The target is a cupin type-2 domain-containing protein from Campylobacterales.

Target sequence: MEKIVWQNDVFNGVTIAKLFDGPHSKEIRINLEKGAQMKEHKAPGAIMVQVLSGKVDFSVGNENVILGALDMITLEPNVMHALTALENSIVRLSLSKNDDVSRVFRVLKS

Starting binder: HHHRSRREIILEALKEALMEEFEDYFFFIFALFESALENAERRGGGRGRREEIIRQMMDFKEDFYEDFMEEMEELQ

Every structure and binding outcome here is a computed prediction, and nothing has been measured.

## Round 1

Q: Binder Arg7 hydrogen-bonds to the target's Leu108 backbone, and Phe28 packs against target His41 through Pro44, Leu93 and Leu95. With arginine 7 to phenylalanine and phenylalanine 28 to glutamate, is binding predicted to be tighter than at the start?

A: No, far less tight, and no reliable complex emerges. Burying a charge beside two leucines is probably costly, though losing Arg7 may contribute.

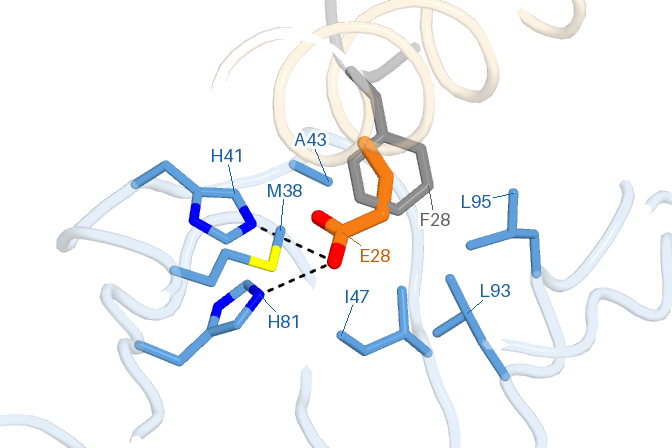
Phenylalanine 28 to glutamate near His41, Leu93 and Leu95, with the old side chain gray, the new orange and target residues blue. These views use one predicted model apiece and draw its polar contacts as dashes; the description keeps to bonds found in a majority of the models.

## Round 2

Q: Binder Arg6 has no lasting contact, while Phe60 covers target Ile16, Ala17, Lys18 and Ile28. Do arginine 6 to leucine and phenylalanine 60 to isoleucine strengthen predicted binding?

A: No, it roughly matches the start, which stays. Leu6 is also free, and Ile60 reaches only Lys18. A new salt bridge from binder Asp67 to target Lys97 may compensate.

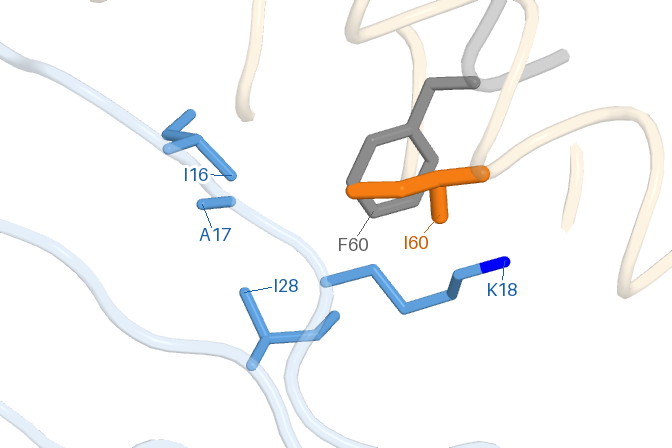
Phenylalanine 60 to isoleucine beside target Ile16, Lys18 and Ile28.

## Round 3

Q: Binder Ile10 touches target Leu108, Ser35 touches Met38, and Arg43 pairs with Glu33. Rate isoleucine 10 to leucine, serine 35 to arginine and arginine 43 to glycine: helps, hurts or neutral?

A: The set hurts predicted binding. Leu10 keeps its contact and Arg35 adds backbone hydrogen bonds to target Lys39 and Glu40. However, the salt bridges to Glu33 and from binder Glu38 to Lys39 vanish, perhaps outweighing those gains.

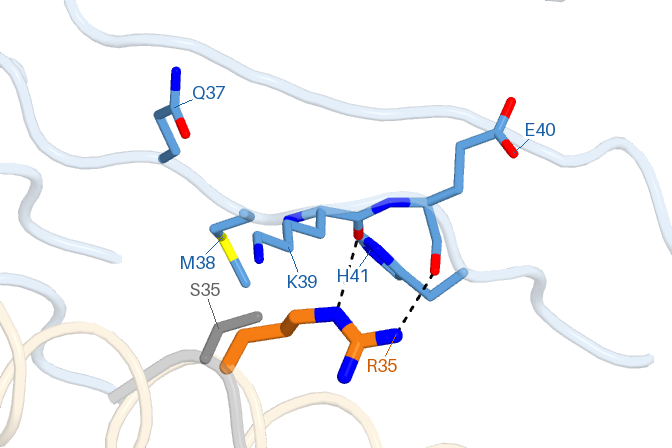
Serine 35 to arginine beside target Met38, Lys39 and Glu40.

## Round 4

Q: Binder Glu21 grazes target Asn98, Asp24 touches Pro44, and Phe64 rests on Lys26. Do glutamate 21 to tyrosine, aspartate 24 to phenylalanine and phenylalanine 64 to histidine tighten predicted binding?

A: No, it loosens. Tyr21 reaches target Pro44, Asn98 and the Ser96 backbone, and Phe24 stays on Pro44. His64 nearly loses Lys26, one possible cause.

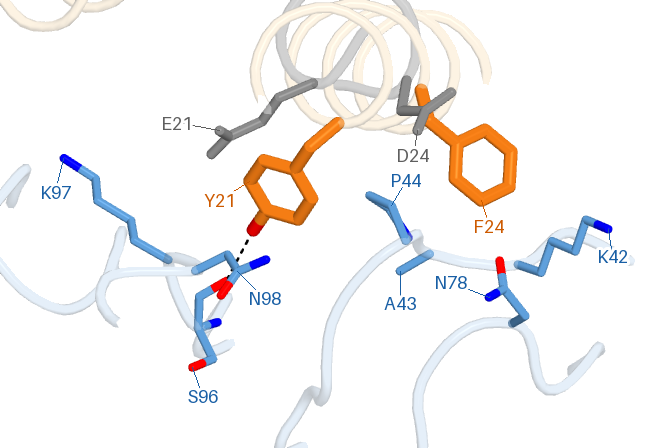
Glutamate 21 to tyrosine and aspartate 24 to phenylalanine around target Pro44, Ser96 and Asn98.

## Round 5

Q: Binder Leu32 and Phe60 share target Ile16, and Phe64 lies against Lys26. Do leucine 32 to valine, phenylalanine 60 to glutamine and phenylalanine 64 to histidine bring stronger predicted binding?

A: No, it weakens greatly, with no dependable pose. Shrinking one hydrophobic side chain and making two others polar probably removes too much cover from the target's strands.

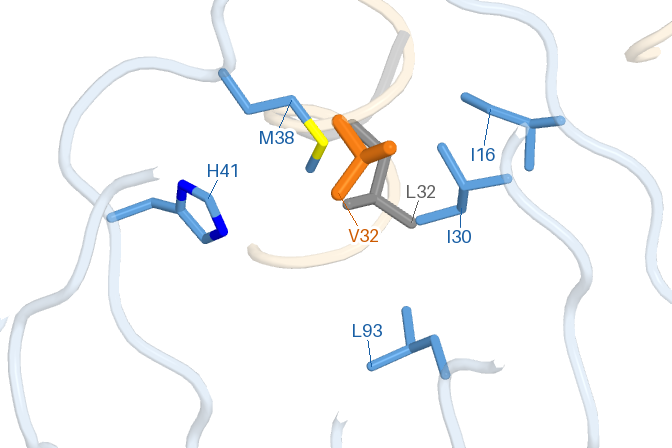
Leucine 32 to valine near target Ile16, Ile30 and Met38.

## Round 6

Q: Binder Glu21 skims target Asn98, while Tyr25 contacts Pro44, Leu95 and the Ser96 backbone. How do glutamate 21 to tyrosine and tyrosine 25 to glutamate rate?

A: They help predicted binding, giving the best design so far. Tyr21 packs against target Pro44, Gly45, Lys97 and Asn98 and takes over the Ser96 hydrogen bond, while Glu25 pairs with Lys26. Tyr21 also appeared in round 4, so its value may depend on the accompanying edits.

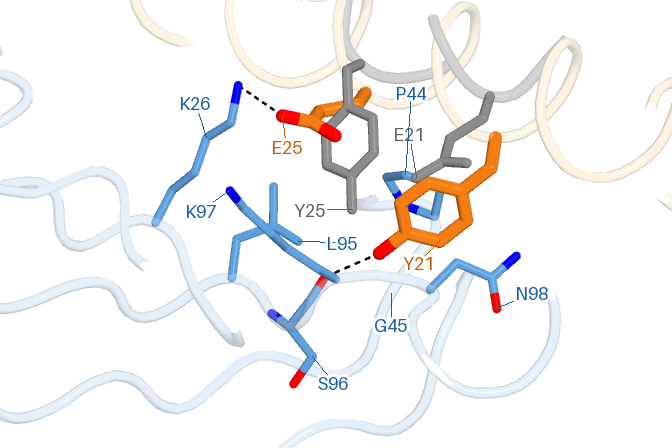
Tyrosine 25 to glutamate and glutamate 21 to tyrosine near target Lys26, Pro44 and Ser96.

## Round 7

Q: Binder Glu25 pairs with target Lys26, Ser35 touches Met38, and Asn39 contacts Gly13, Val14, Ala36 and the Gln37 backbone. Do glutamate 25 to glutamine, serine 35 to threonine and asparagine 39 to aspartate tighten predicted binding over the best design so far?

A: No, it is much looser. Thr35 keeps Met38, but Gln25 loses the salt bridge and Asp39 retains only Gly13. Aspartate lacks asparagine's hydrogen-bond donor, which may explain losing Gln37.

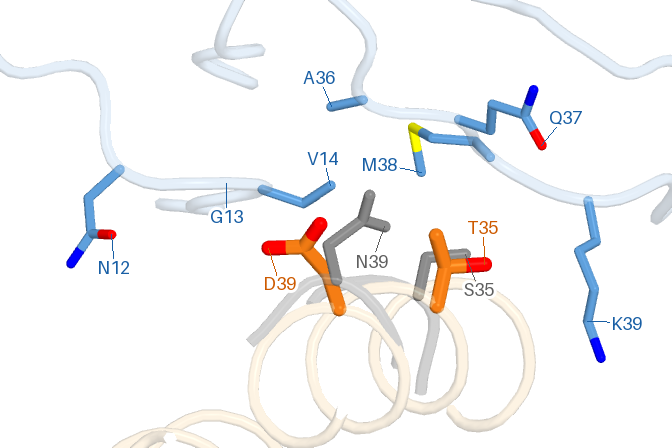
Asparagine 39 to aspartate and serine 35 to threonine near target Gly13, Gln37 and Met38.

## Round 8

Q: Binder Phe28 sits between target His41 and Leu95, Glu38 pairs with Lys39, and Asn39 bonds to Gln37. Do phenylalanine 28 to isoleucine, glutamate 38 to aspartate and asparagine 39 to aspartate strengthen predicted binding?

A: No, it falls sharply, and the binder cannot be placed reliably. Asp39 is again suspect, though branched isoleucine or the shorter Asp38 could also fit poorly.

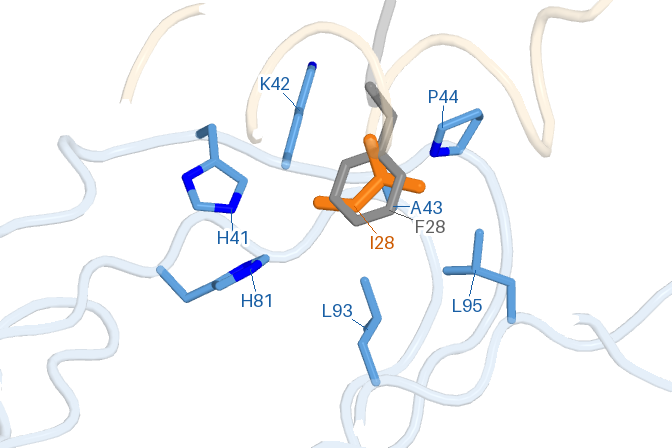
Phenylalanine 28 to isoleucine among target His41, Ala43, Leu93 and Leu95.

## Round 9

Q: Binder Ala17 is free, Leu32 touches target Ile16 and Met38, and Glu74 grazes Lys109. Do alanine 17 to asparagine, leucine 32 to methionine and glutamate 74 to methionine help, hurt or change nothing?

A: They help predicted binding, and all three carry forward. Asn17 brushes target Val101, Met32 keeps Met38, and Met74 reaches Phe105. That added hydrophobic contact is a plausible, though not isolated, cause.

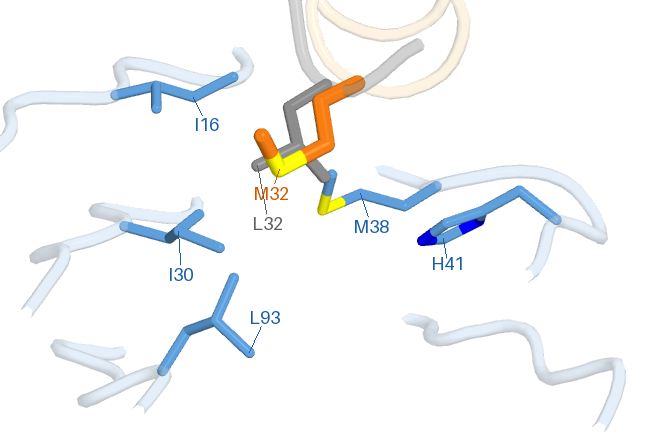
Leucine 32 to methionine near target Ile16 and Met38.

## Round 10

Q: Binder Tyr21 touches target Pro44 and Gly45, Phe60 covers the Ile16 patch, and Asp63 pairs with Lys18. Do tyrosine 21 to phenylalanine, phenylalanine 60 to lysine and aspartate 63 to asparagine make the modelled complex tighter?

A: No, far looser. Phe21 and Asn63 lose their contacts, and Lys60 only skims Ile16 and Ala17. Adding positive charge near target Lys18 while removing its acidic partner is probably unfavorable.

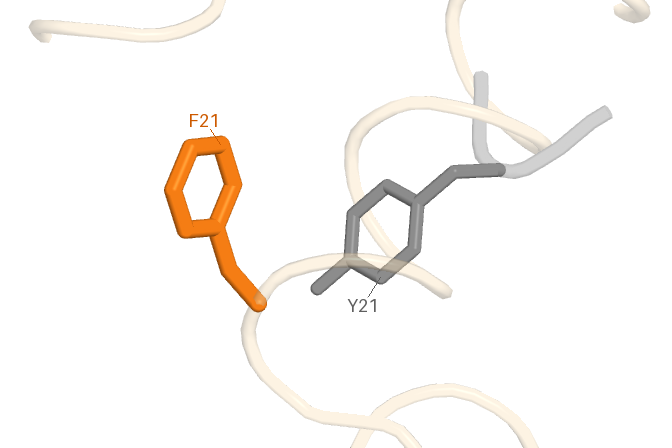
Tyrosine 21 to phenylalanine, with the old binder laid onto the new pose and no target residue close enough to draw.

## Round 11

Q: Binder Ile9 has no stable contact, and Phe28 meets target His41 through Ala43, Leu93 and Leu95. Do isoleucine 9 to glutamine and phenylalanine 28 to methionine bring stronger predicted binding?

A: No, it about matches the best design so far, which stays. Gln9 is free, and Met28 touches Ala43, Pro44 and Leu95. A flexible hydrophobic chain apparently substitutes for the ring.

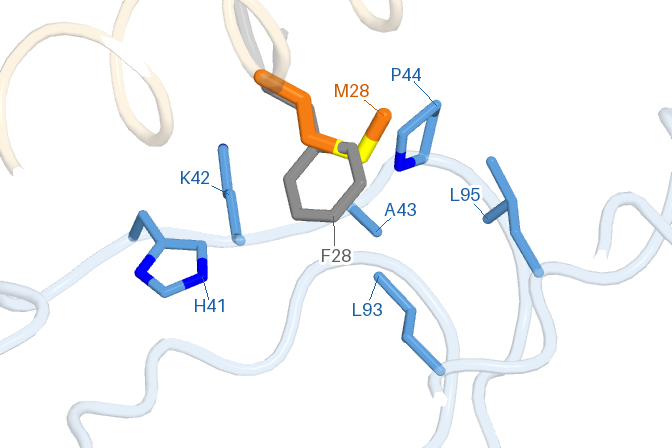
Phenylalanine 28 to methionine near target Ala43, Pro44 and Leu95.

## Round 12

Q: Binder Leu18 and Gly48 lack steady contacts, and Phe28 still lies by target Ala43 and Leu95. How do leucine 18 to valine, phenylalanine 28 to methionine and glycine 48 to arginine rate?

A: They help predicted binding, and all are kept. Val18 packs against target Val101, Met28 holds Ala43 and Leu95, and Arg48 stays free. Since Met28 brought no gain in round 11, Val18's packing or helix stabilization by Arg48 may be responsible.

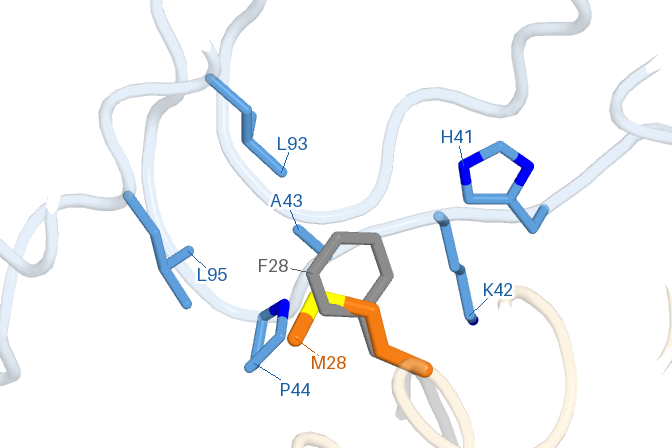
Phenylalanine 28 to methionine beside target Ala43 and Leu95.

## Round 13

Q: Binder Leu11 touches target Phe105 and Leu108, Asp24 touches Pro44, and Glu62 is free. Do leucine 11 to isoleucine, aspartate 24 to glutamate and glutamate 62 to glutamine tighten predicted binding?

A: No, it is about as tight, and the edits are dropped. Ile11 only brushes Leu108, Glu24 keeps Pro44, and Gln62 remains free. Neighboring hydrophobic residues may make up for the thinner packing.

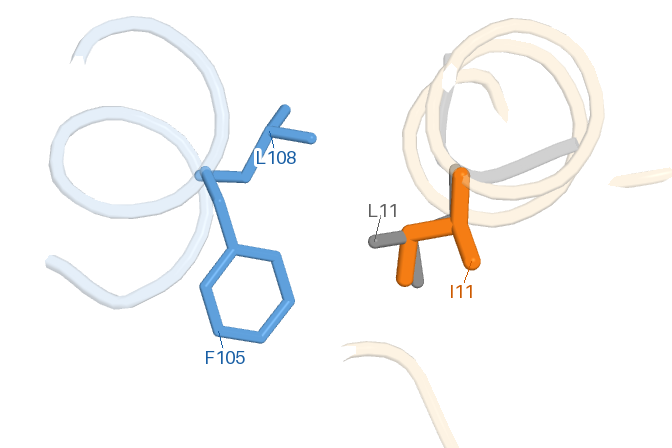
Leucine 11 to isoleucine beside target Phe105 and Leu108.

## Round 14

Q: Binder Tyr21 hydrogen-bonds to the target's Gly45 and Ser96 backbones, Glu38 pairs with Lys39, and Phe64 covers Lys26 and Leu95. Do tyrosine 21 to glutamine, glutamate 38 to arginine and phenylalanine 64 to isoleucine strengthen predicted binding?

A: No, it weakens. Gln21 loses both bonds, Arg38 puts like charge beside Lys39, and Ile64 hardly reaches Lys26. Any of these could contribute.

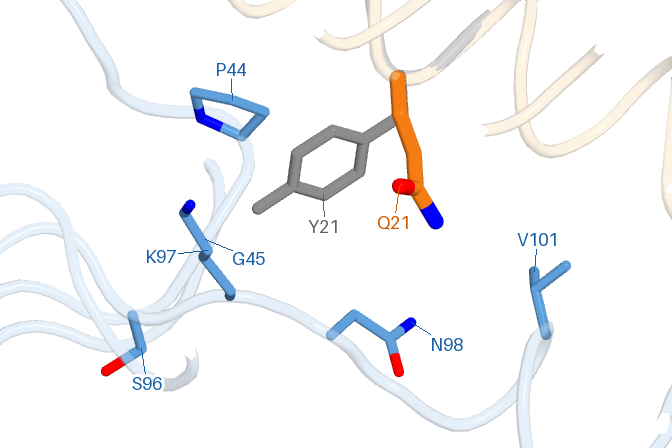
Tyrosine 21 to glutamine near target Gly45, Ser96 and Asn98.

## Round 15

Q: Neither binder Arg50 nor Glu71 holds a target contact. Do arginine 50 to lysine and glutamate 71 to leucine help, hurt or change nothing?

A: They hurt predicted binding. Lys50 stays free and Leu71 reaches target Val104 and Leu108, but binder Ile10, Leu11 and Leu14 lose contacts with that same helix. The new leucine may displace existing packing.

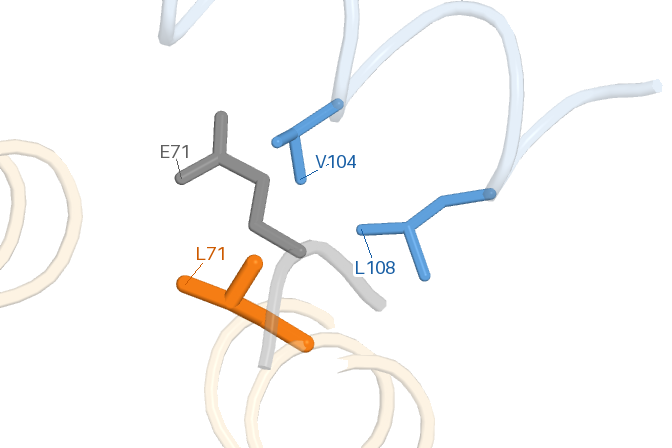
Glutamate 71 to leucine beside target Val104 and Leu108.

## Round 16

Q: Binder Tyr21 contacts target Pro44, Gly45, Ser96 and Asn98, Arg42 grazes Gln37, and Asp63 pairs with Lys18. Do tyrosine 21 to arginine, arginine 42 to alanine and aspartate 63 to histidine tighten predicted binding?

A: No, it loosens. Ala42 is free, and His63 touches Lys18 without a salt bridge. Arg21 pairs with target Asp99, which probably cannot replace the tyrosine's packing and hydrogen bonds.

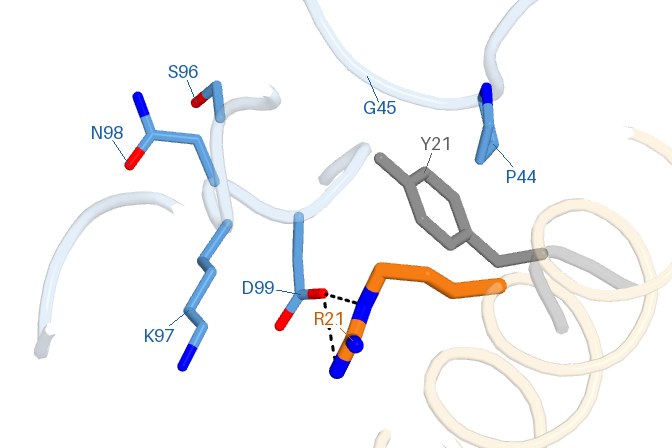
Tyrosine 21 to arginine near target Pro44, Ser96 and Asp99.

## What this target wants

The best design overall comes from round 12 and keeps the edits of rounds 6 and 9. It has a confidently modelled interface and is predicted to bind far better than the start.

Final binder: HHHRSRREIILEALKENVMEYFEDEFFMIFAMFESALENAERRGGGRRRREEIIRQMMDFKEDFYEDFMEEMEMLQ

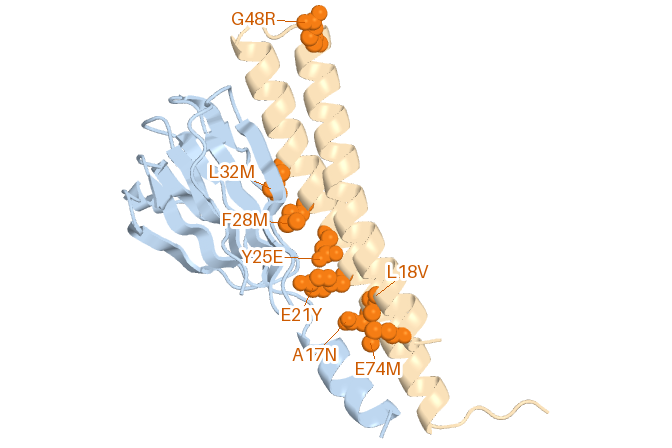
The final complex, with the target pale blue, the binder pale orange and side chains changed from the start as orange spheres.

The predictions favor hydrophobic side chains on three target surfaces. Binder Ile10, Leu11, Leu14, Val18, Met74 and Leu75 cover the helix from Val101 to Leu108. Methionine or phenylalanine at binder position 28 meets Ala43 and Leu95. Binder Met32, Phe33 and Phe60 surround Ile16, with isoleucine tolerated at 60, while Phe64 covers Lys26 and Leu95.

They also favor binder Tyr21 and Asn39 for hydrogen bonds to the target's backbone, and complementary charges: binder Glu38, Asp63 and Asp67 facing target lysines, and Arg43 facing Glu33.

Most edits came in groups, so individual blame is uncertain. Still, the predictions argue against glutamate at binder position 28, polar residues at 60, aspartate at 39, replacing Tyr21 or Phe64, stripping those salt bridges, and crowding the target's helix from position 71.